Scientist: Which surface of this HAD family phosphatase from a Lentisphaerota bacterium does the minibinder cover?

The target is MMSKNDGQTDRDPFQGCIIEMDSVVLNGIQRIYTIIKTELSKLGVAIDEGHFARYCLGVHLETGLNRLLVSFGRRSTPELAQTIRAAYLDQLGAAPLDADHPVVALVKGLSEHNVRVALLTRLAVETAEACFAPLLAFKHVSTLCESQAAYAGAFPWDVWRRAALTLNMTDRLCVAVVAGAASCKSAMAASMPVVAIPNELTDFQDFTGAIACFDSLEKPVLPAILQALRIQA

The starting binder is GRKAAIKRAKRTAMDALELFDADPDPDMQRHYDAIASVAEYLIVYLKDPGDPRLQDKKADARRAVERHLATNPDDEEVRTAREILS

Folding the sequences together gives this model.
């Protein structure tokens, strides 16, 4: 007979994990930086990683582009932001996820521990399902498509809060996996413990409050998530 | 190591620019611009000392530093940052 604690664990709702797929898995921060750089070069504006970090990273795309272009004595247009967003989504959805990507082992492990996993993305539902097919084969894994979010390399607080509500996680632990400080702060404001996986474009940012930081998904991310969810490995 | 130094320089530049944006005092804005400009030079240098844009970054940083020190010669933080350009 299972102990009272074991039986109570079996009866409790699943704990959650929301993975910011665009930034953490699909190289989205590098992609949108490169797209912005390319589109601005067509206007005679040359930027580097510093301009991107200052004006665009983690910021609403139109707002960031306006501030950036004003600093060069130029003006942005809604058409520029739309062009950049369209090119970004085309790149994100261009190929299915590699079946041996480190995220596959992570999501498999979470599924095996009965963690409810949401794959947060700006991709349309049909594209996300095609792209993430290797992950969707595991139990308790679903897409969460937020195509209206227009932030460069981040999702704002209302997206993280809506994700928690959609997954029925408001009364249980839900870990967010993010790559940049803006999503880190937004997910924490939505009462989620955060595991950060910074990259070359975000590694300088302040991740104070994250429960763990790793420099890649090849590190032992699963144990850190399970510990934060209070699940015995 | 070099990787850690690059991260610190990026952080220095971004912190200075946030303070620049928040402070309306022109003396403080020149101070933060000087700090950020030197940090931006250092980032490029640490990544690739042979980067063809390095001399332009150095010149930009020198201009920002000298503009500030022309009116605030006793600013020790900016004087210390200037040593990076030597």
């Amino acid at each position: 007979m299972m102990s009272k604690n074991d039986g109570q664990t079996d009866r409790d709702p699943f704990q959650g994990c929301i993975i910011e797929m665009d930034s953490v898995v699909l190289n989205g921060i590098q992609r949108i930086y490169t797209i912005i750089k390319t589109e601005l070069s067509k206007l005679g504006v040359a930027i580097d990683e510093g301009h991107f970090a200052r004006y665009c990273l983690g910021v609403h795309l139109e707002t960031g582009l306006n501030r950036l272009l004003v600093s060069f004595g130029r003006r942005s247009t809604p058409e520029l932001a739309q062009t950049i967003r369209a090119a970004y989504l085309d790149q994100l959805g261009a190929a299915p996820l590699d079946a041996d990507h480190p995220v596959v082992a992570l999501v498999k492990g979470l599924s095996e521990h009965n963690v409810r996993v949401a794959l947060l993305t700006r991709l349309a539902v049909e594209t996300a399902e095609a792209c993430f097919a290797p992950l969707l084969a595991f139990k308790h894994v679903s897409t969460l498509c937020e195509s209206q979010a227009a932030y460069a390399g981040a999702f704002p607080w209302d997206v993280w809060r809506r994700a928690a509500l959609t997954l029925n996680m408001t009364d249980r632990l839900c870990v967010a996996v993010v790559a940049g400080a803006a999503s880190c702060k937004s997910a924490m404001a939505a009462s989620m413990p955060v595991v950060a996986i910074p990259n070359e474009l975000t590694d300088f940012q302040d991740f104070t409050g994250a429960i763990a930081c790793f420099d890649s998904l090849e590190k032992p991310v699963l144990p850190a998530i399970l510990q934060a969810l209070r699940i015995q490995a | 190591g070099r990787k850690a130094a690059i991260k610190r320089a990026k952080r220095t530049a971004m912190d200075a620019l946030e303070l620049f944006d928040a402070d309306p005092d022109p003396d403080m804005q020149r101070h933060y611009d000087a700090i950020a400009s030197v940090a931006e030079y250092l980032i490029v240098y640490l990544k690739d000392p042979g980067d063809p844009r390095l001399q332009d970054k150095k010149a930009d940083a020198r201009r920002a530093v000298e503009r500030h020190l022309a009116t605030n010669p006793d600013d020790e933080e900016v004087r210390t940052a200037r040593e990076i350009l030597s």

Colleague: It covers a mostly helical patch, including target D48, E49, A53, R54 and R67, and an acidic loop carrying E200, D203, F204 and D206. Binder helix 1 spans both, while helices 2 and 3 reach target E49 and D48. All structures and outcomes here are computed, not measured.

Scientist: Does K7E+K10E+K47R in the binder impair binding?

Colleague: Yes, predicted binding falls sharply, with no reliable pose. Binder K7 and K10 both meet target D203, so glutamates there may be repelled.

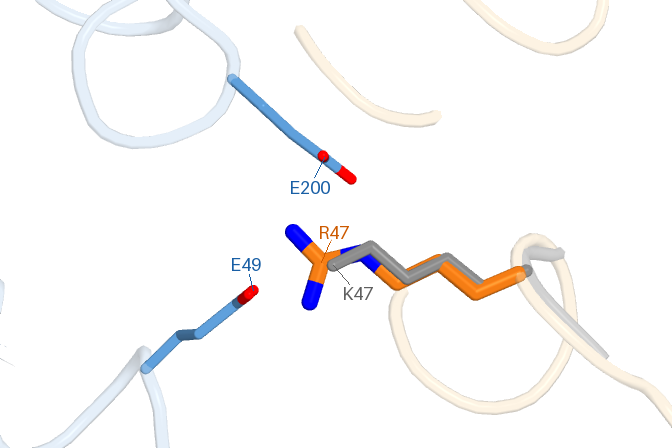
K47R overlaid on the earlier pose near target E49 and E200, with the old side chain gray, the new orange and target residues blue. Throughout, dashed lines are the polar contacts of just the one model drawn; the discussion ignores those that don't recur across predictions.

Scientist: Would L17F+K47Q improve, impair or maintain binding?

Colleague: It likely improves greatly, making this the current lead. Like leucine, F17 rests against target R54, and its ring may suit arginine's flat charged group. Q47 gives up a salt bridge to target E49, and binder K10 loses its bridge to target D203. Neither replacement earns the credit alone.

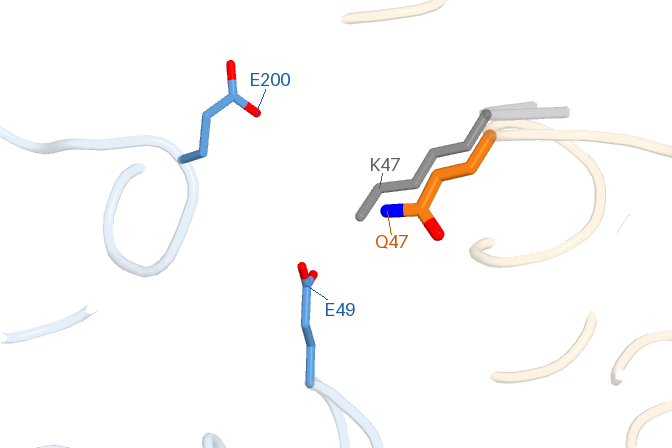
K47Q near target E49 and E200.

Scientist: Is K10Q+K57S stronger than the current lead?

Colleague: No, it is predicted far weaker, without a dependable pose. Binder K10 hydrogen-bonds to the target's E200 backbone and K57 pairs with target D48, so losing both charges may matter.

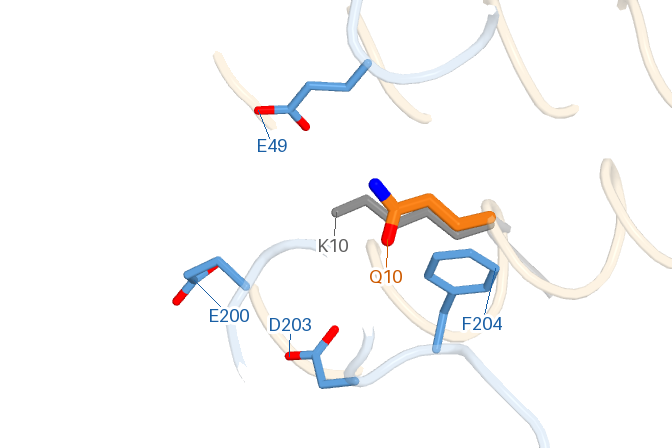
K10Q overlaid near target E200, D203 and F204.

Scientist: Does A61G+L85V impair binding?

Colleague: No, predicted binding is about the same, and the current lead stays. These positions, in binder helices 3 and 4, make no lasting target contact before or after.

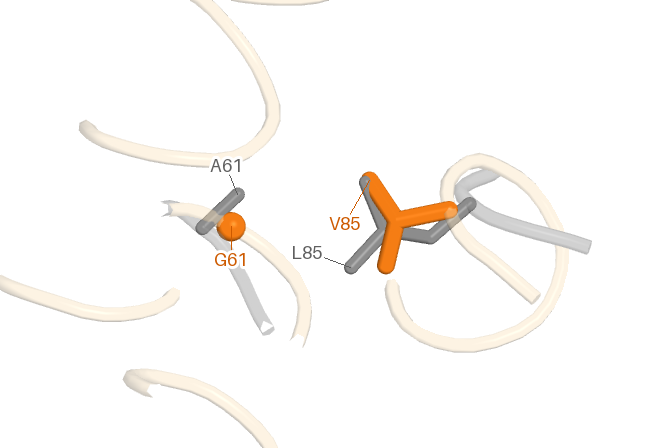
A61G+L85V, with no target residue nearby.

Scientist: What do you expect from K10R+M14R+D21G?

Colleague: Likely a large loss, with no settled pose. Arginine puts charge where binder M14 nestles against target A53 and F204, and glycine cannot replace D21's salt bridges to target R54 and R67.

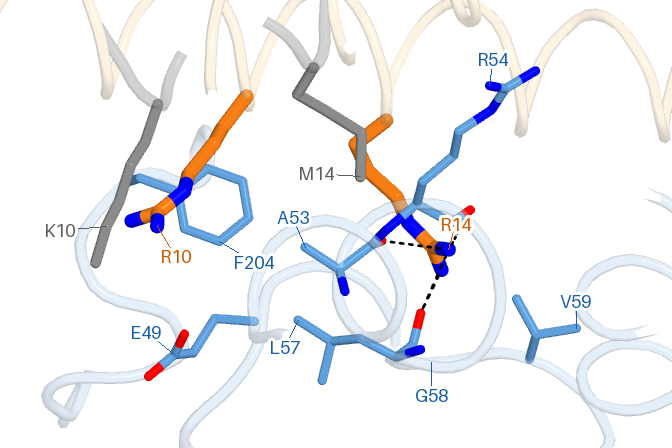
M14R+K10R near target A53, R54 and F204.

Scientist: Is D21W+K57H a stronger binder?

Colleague: No, it is modelled as much weaker, and its placement is uncertain. Both replacements remove salt-bridging side chains, which plausibly anchor helix 1 to target R54 and R67 and helix 3 to target D48.

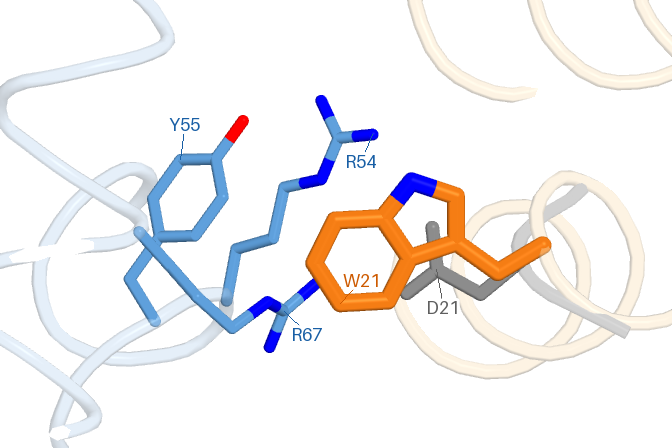
D21W overlaid near target R54, Y55 and R67.

Scientist: Does K7W+K10A+R53H impair binding?

Colleague: Yes, severely in the prediction, which finds no clear pose. In the current lead, K7 touches target D203, K10 meets target E200 and F204, and R53 bridges to target D48. Removing positive charge probably suits these acidic patches poorly.

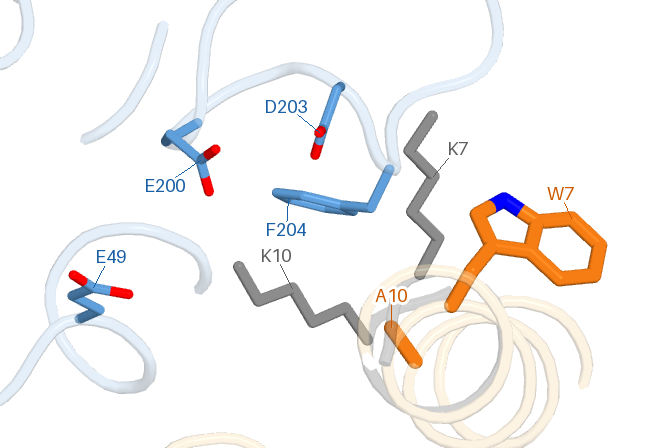
K7W+K10A overlaid near target E200, D203 and F204.

Scientist: How would K10P+F17L+D21Y affect binding?

Colleague: It likely impairs binding greatly, and no pose is trustworthy. Proline may distort helix 1, while the other replacements remove the ring and the acid that meet target R54.

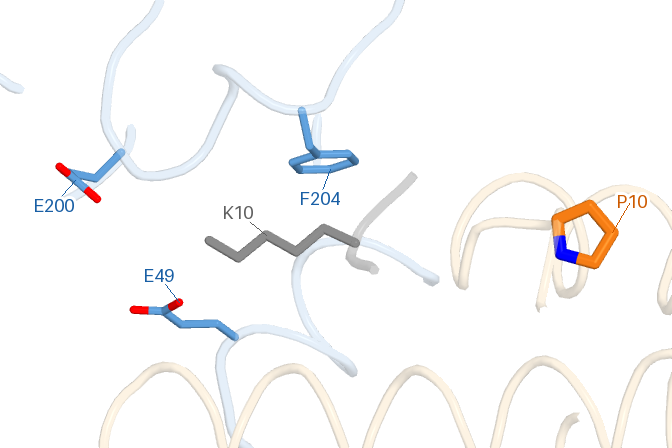
K10P overlaid near target E200 and F204.

Scientist: Is R11S+F20L+K57A stronger than the current lead?

Colleague: No, it is predicted far weaker, with its pose unresolved. Binder R11 hydrogen-bonds to the target's F204 backbone, probably beyond serine's reach. Alanine cannot pair with target D48, while binder F20 only grazes target R54 beforehand.

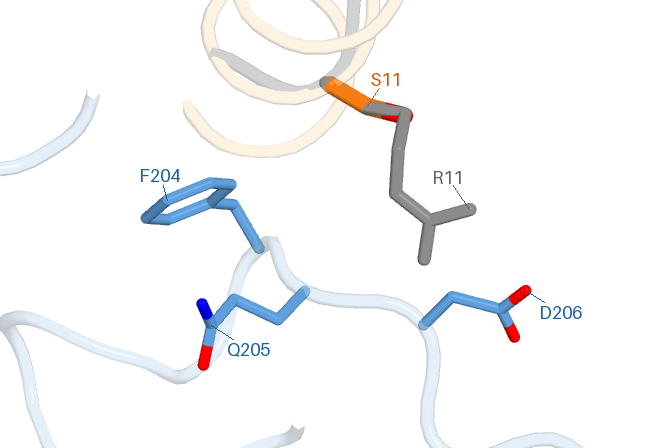
R11S overlaid near target F204, Q205 and D206.

Scientist: Does K10Y+M14T+F17L impair binding?

Colleague: Yes, computed binding drops steeply, without a reliable placement. These helix 1 positions together cover target F204, A53 and R54, and the smaller threonine and leucine may leave gaps.

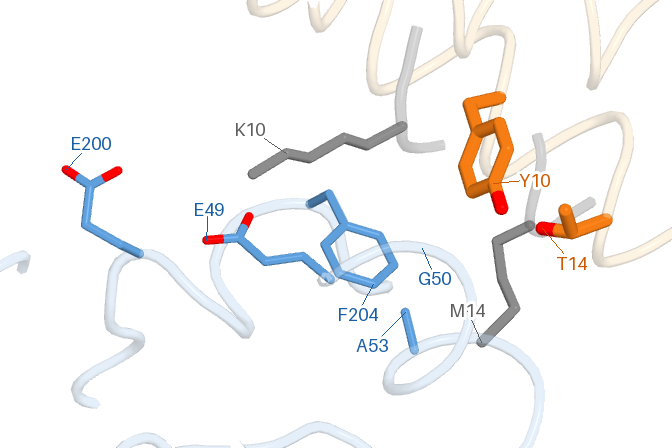
K10Y+M14T overlaid near target A53, E200 and F204.

Scientist: What is your estimate for K7S+K10L+K57M?

Colleague: Likely much worse, with no convincing pose. Lysines facing target D203, E200 and D48 all become neutral, presumably weakening attraction to the acidic surface.

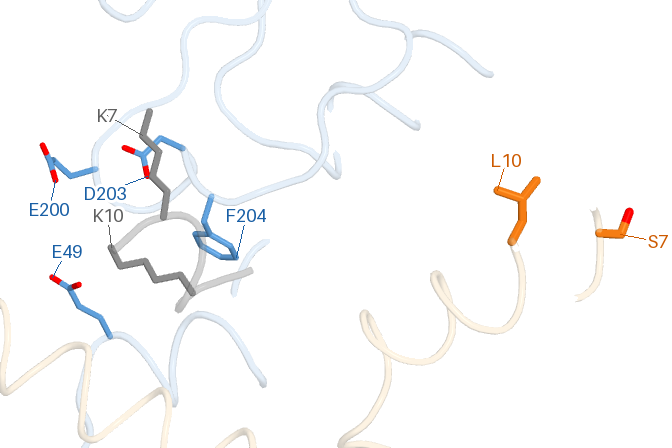
K10L+K7S overlaid near target E200, D203 and F204.

Scientist: Is R11H+F17V a stronger binder?

Colleague: No, it is expected to be far weaker, and its pose is uncertain. Histidine may not reach the target's F204 backbone, and valine offers target R54 less surface.

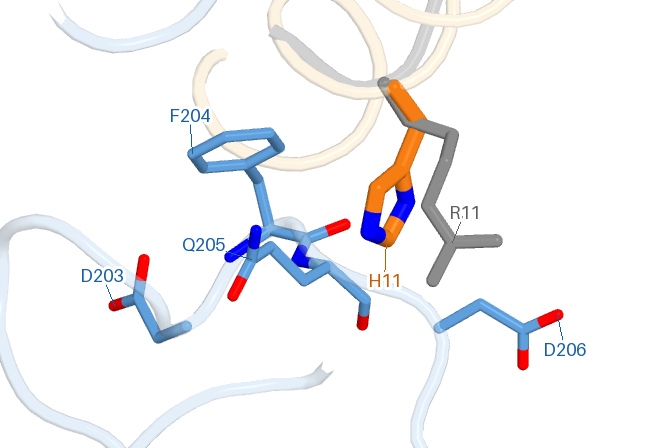
R11H overlaid near target F204 and D206.

Scientist: Does K10R+F20E+R62L impair binding?

Colleague: No, predicted binding improves, and this design becomes the current lead. E20 turns a glancing contact with target R54 into a salt bridge, a plausible contributor. R10 still touches target F204 but loses the backbone bond to E200, and position 62 stays off the interface. Binder R53 gains a bridge to target E49, although binder E40 now sits near the like-charged target D48.

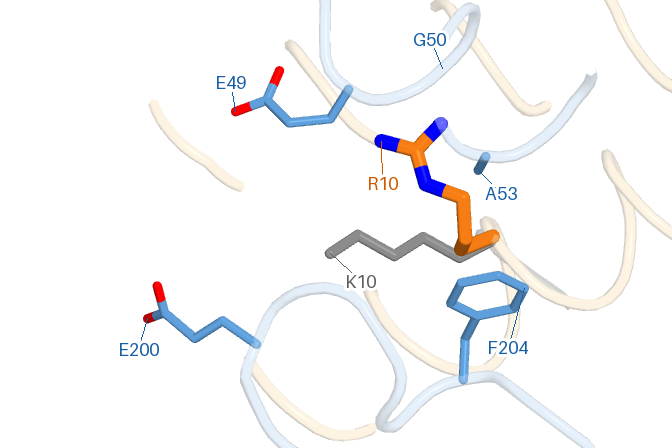
K10R near target E49, E200 and F204.

Scientist: Would K7R+D21W+R53A improve, impair or maintain binding?

Colleague: It likely impairs binding greatly. R7 gains a salt bridge to target D203, but W21 merely leans on target R67, and alanine abandons target D48 and E49. The lost bridges apparently outweigh the new one.

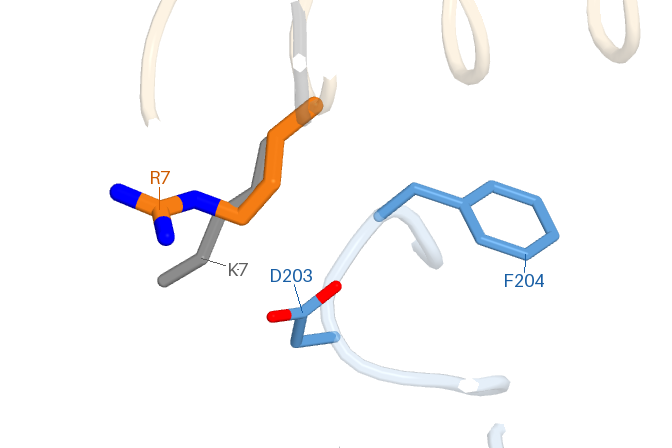
K7R near target D203 and F204.

Scientist: Is R10K+I43A+N72S stronger than the current lead?

Colleague: Yes, it is predicted stronger and takes over. Lysine touches target F204 as arginine does, and binder positions 43 and 72 make no steady contact either way. Binder E40 no longer crowds target D48, which may help, but the replaced residues' own contacts don't explain the gain.

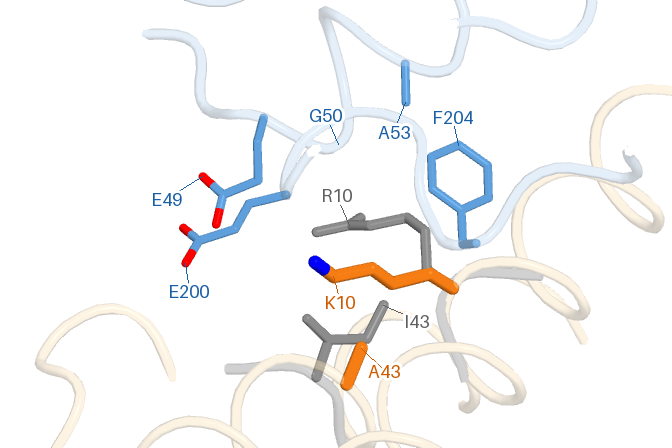
R10K+I43A near target E49, A53 and F204.

Scientist: Does R11V+F17I+D21Q impair binding?

Colleague: Yes, heavily in the prediction, leaving no dependable pose. Valine cannot supply R11's hydrogen bond or its bridge to target D206. Isoleucine removes the ring beside target R54, and glutamine lacks the charge that pairs with target R54 and R67.

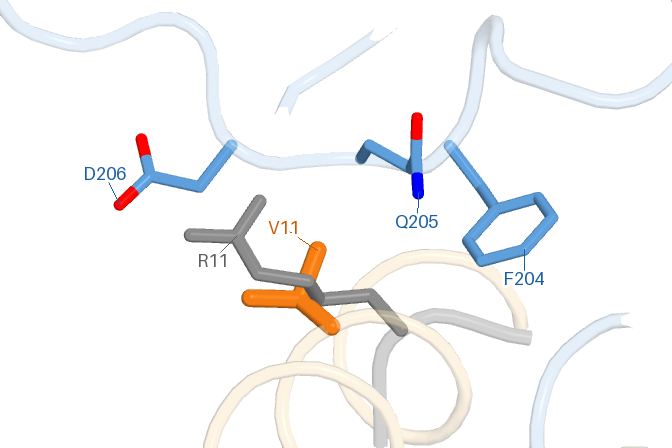
R11V near target F204, Q205 and D206.

Scientist: What do you expect from K10A+R11H+M14F?

Colleague: Likely a large loss, with placement unclear. All three original side chains lie against target F204, so changing their shapes together may spoil the fit around that ring.

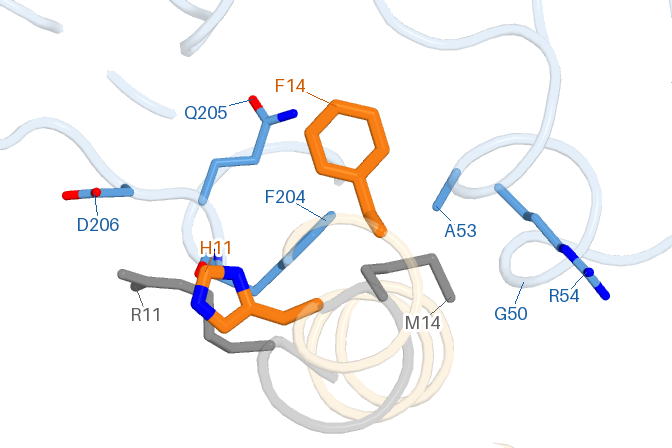
M14F+R11H overlaid near target A53, R54, F204 and D206.

Scientist: Is F17Q+E40R+R53M a stronger binder?

Colleague: No, it is computed to be much weaker, with no settled pose. It gives up the ring against target R54 and the arginine bridging target D48 and E49. Binder E40 only brushes target G50 beforehand, so its part is unclear.

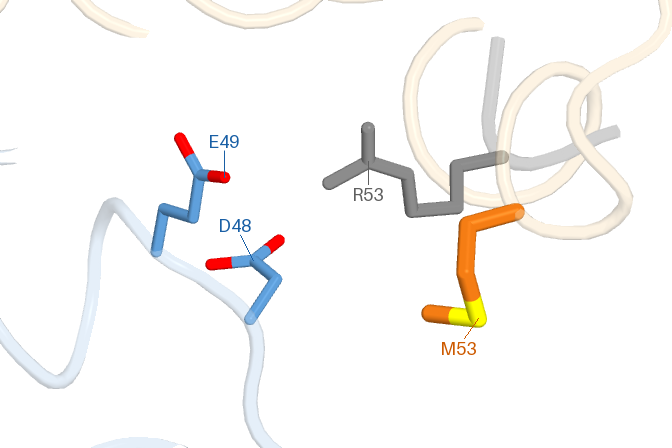
R53M near target D48 and E49.

Scientist: Which design is best overall?

Colleague: The one carrying L17F+F20E+I43A+K47Q+R62L+N72S, with K10 restored. It is predicted to bind far better than the start, through a confidently modelled interface.

Its sequence is GRKAAIKRAKRTAMDAFELEDADPDPDMQRHYDAIASVAEYLAVYLQDPGDPRLQDKKADALRAVERHLATSPDDEEVRTAREILS

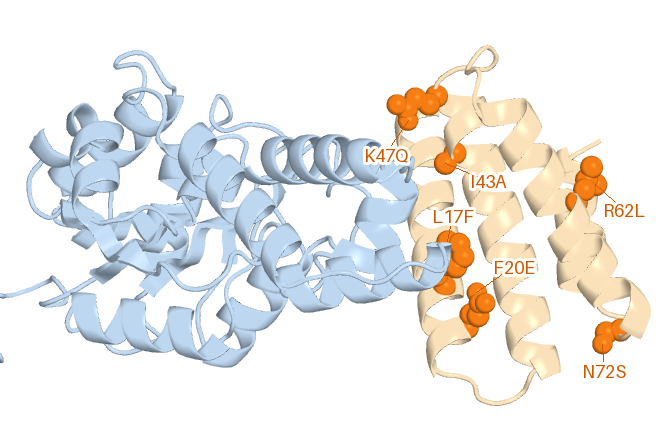
The final complex, with the target pale blue, the binder pale orange and side chains that differ from the start as orange spheres.

Scientist: So what does this target want from a binder?

Colleague: The predictions favor a helix 1 that runs from positive through hydrophobic to negative. Binder K7, K10 and R11 meet the target's acidic loop, with R11 bonding to its backbone and arginine also tolerated at position 10. Binder M14 lies against target A53, R54 and F204, and aromatic F17 covers target R54. Binder E20 and D21 pair with that same arginine, and D21 also reaches target R67. On helix 3, positive R53 and K57 complement the target's D48 and E49 patch.

The predictions disfavor designs that strip or reverse these charges, shrink position 17, or put charge or a very different shape at position 14. Because the replacements always come in groups, the overall pattern is better supported than any single residue's role.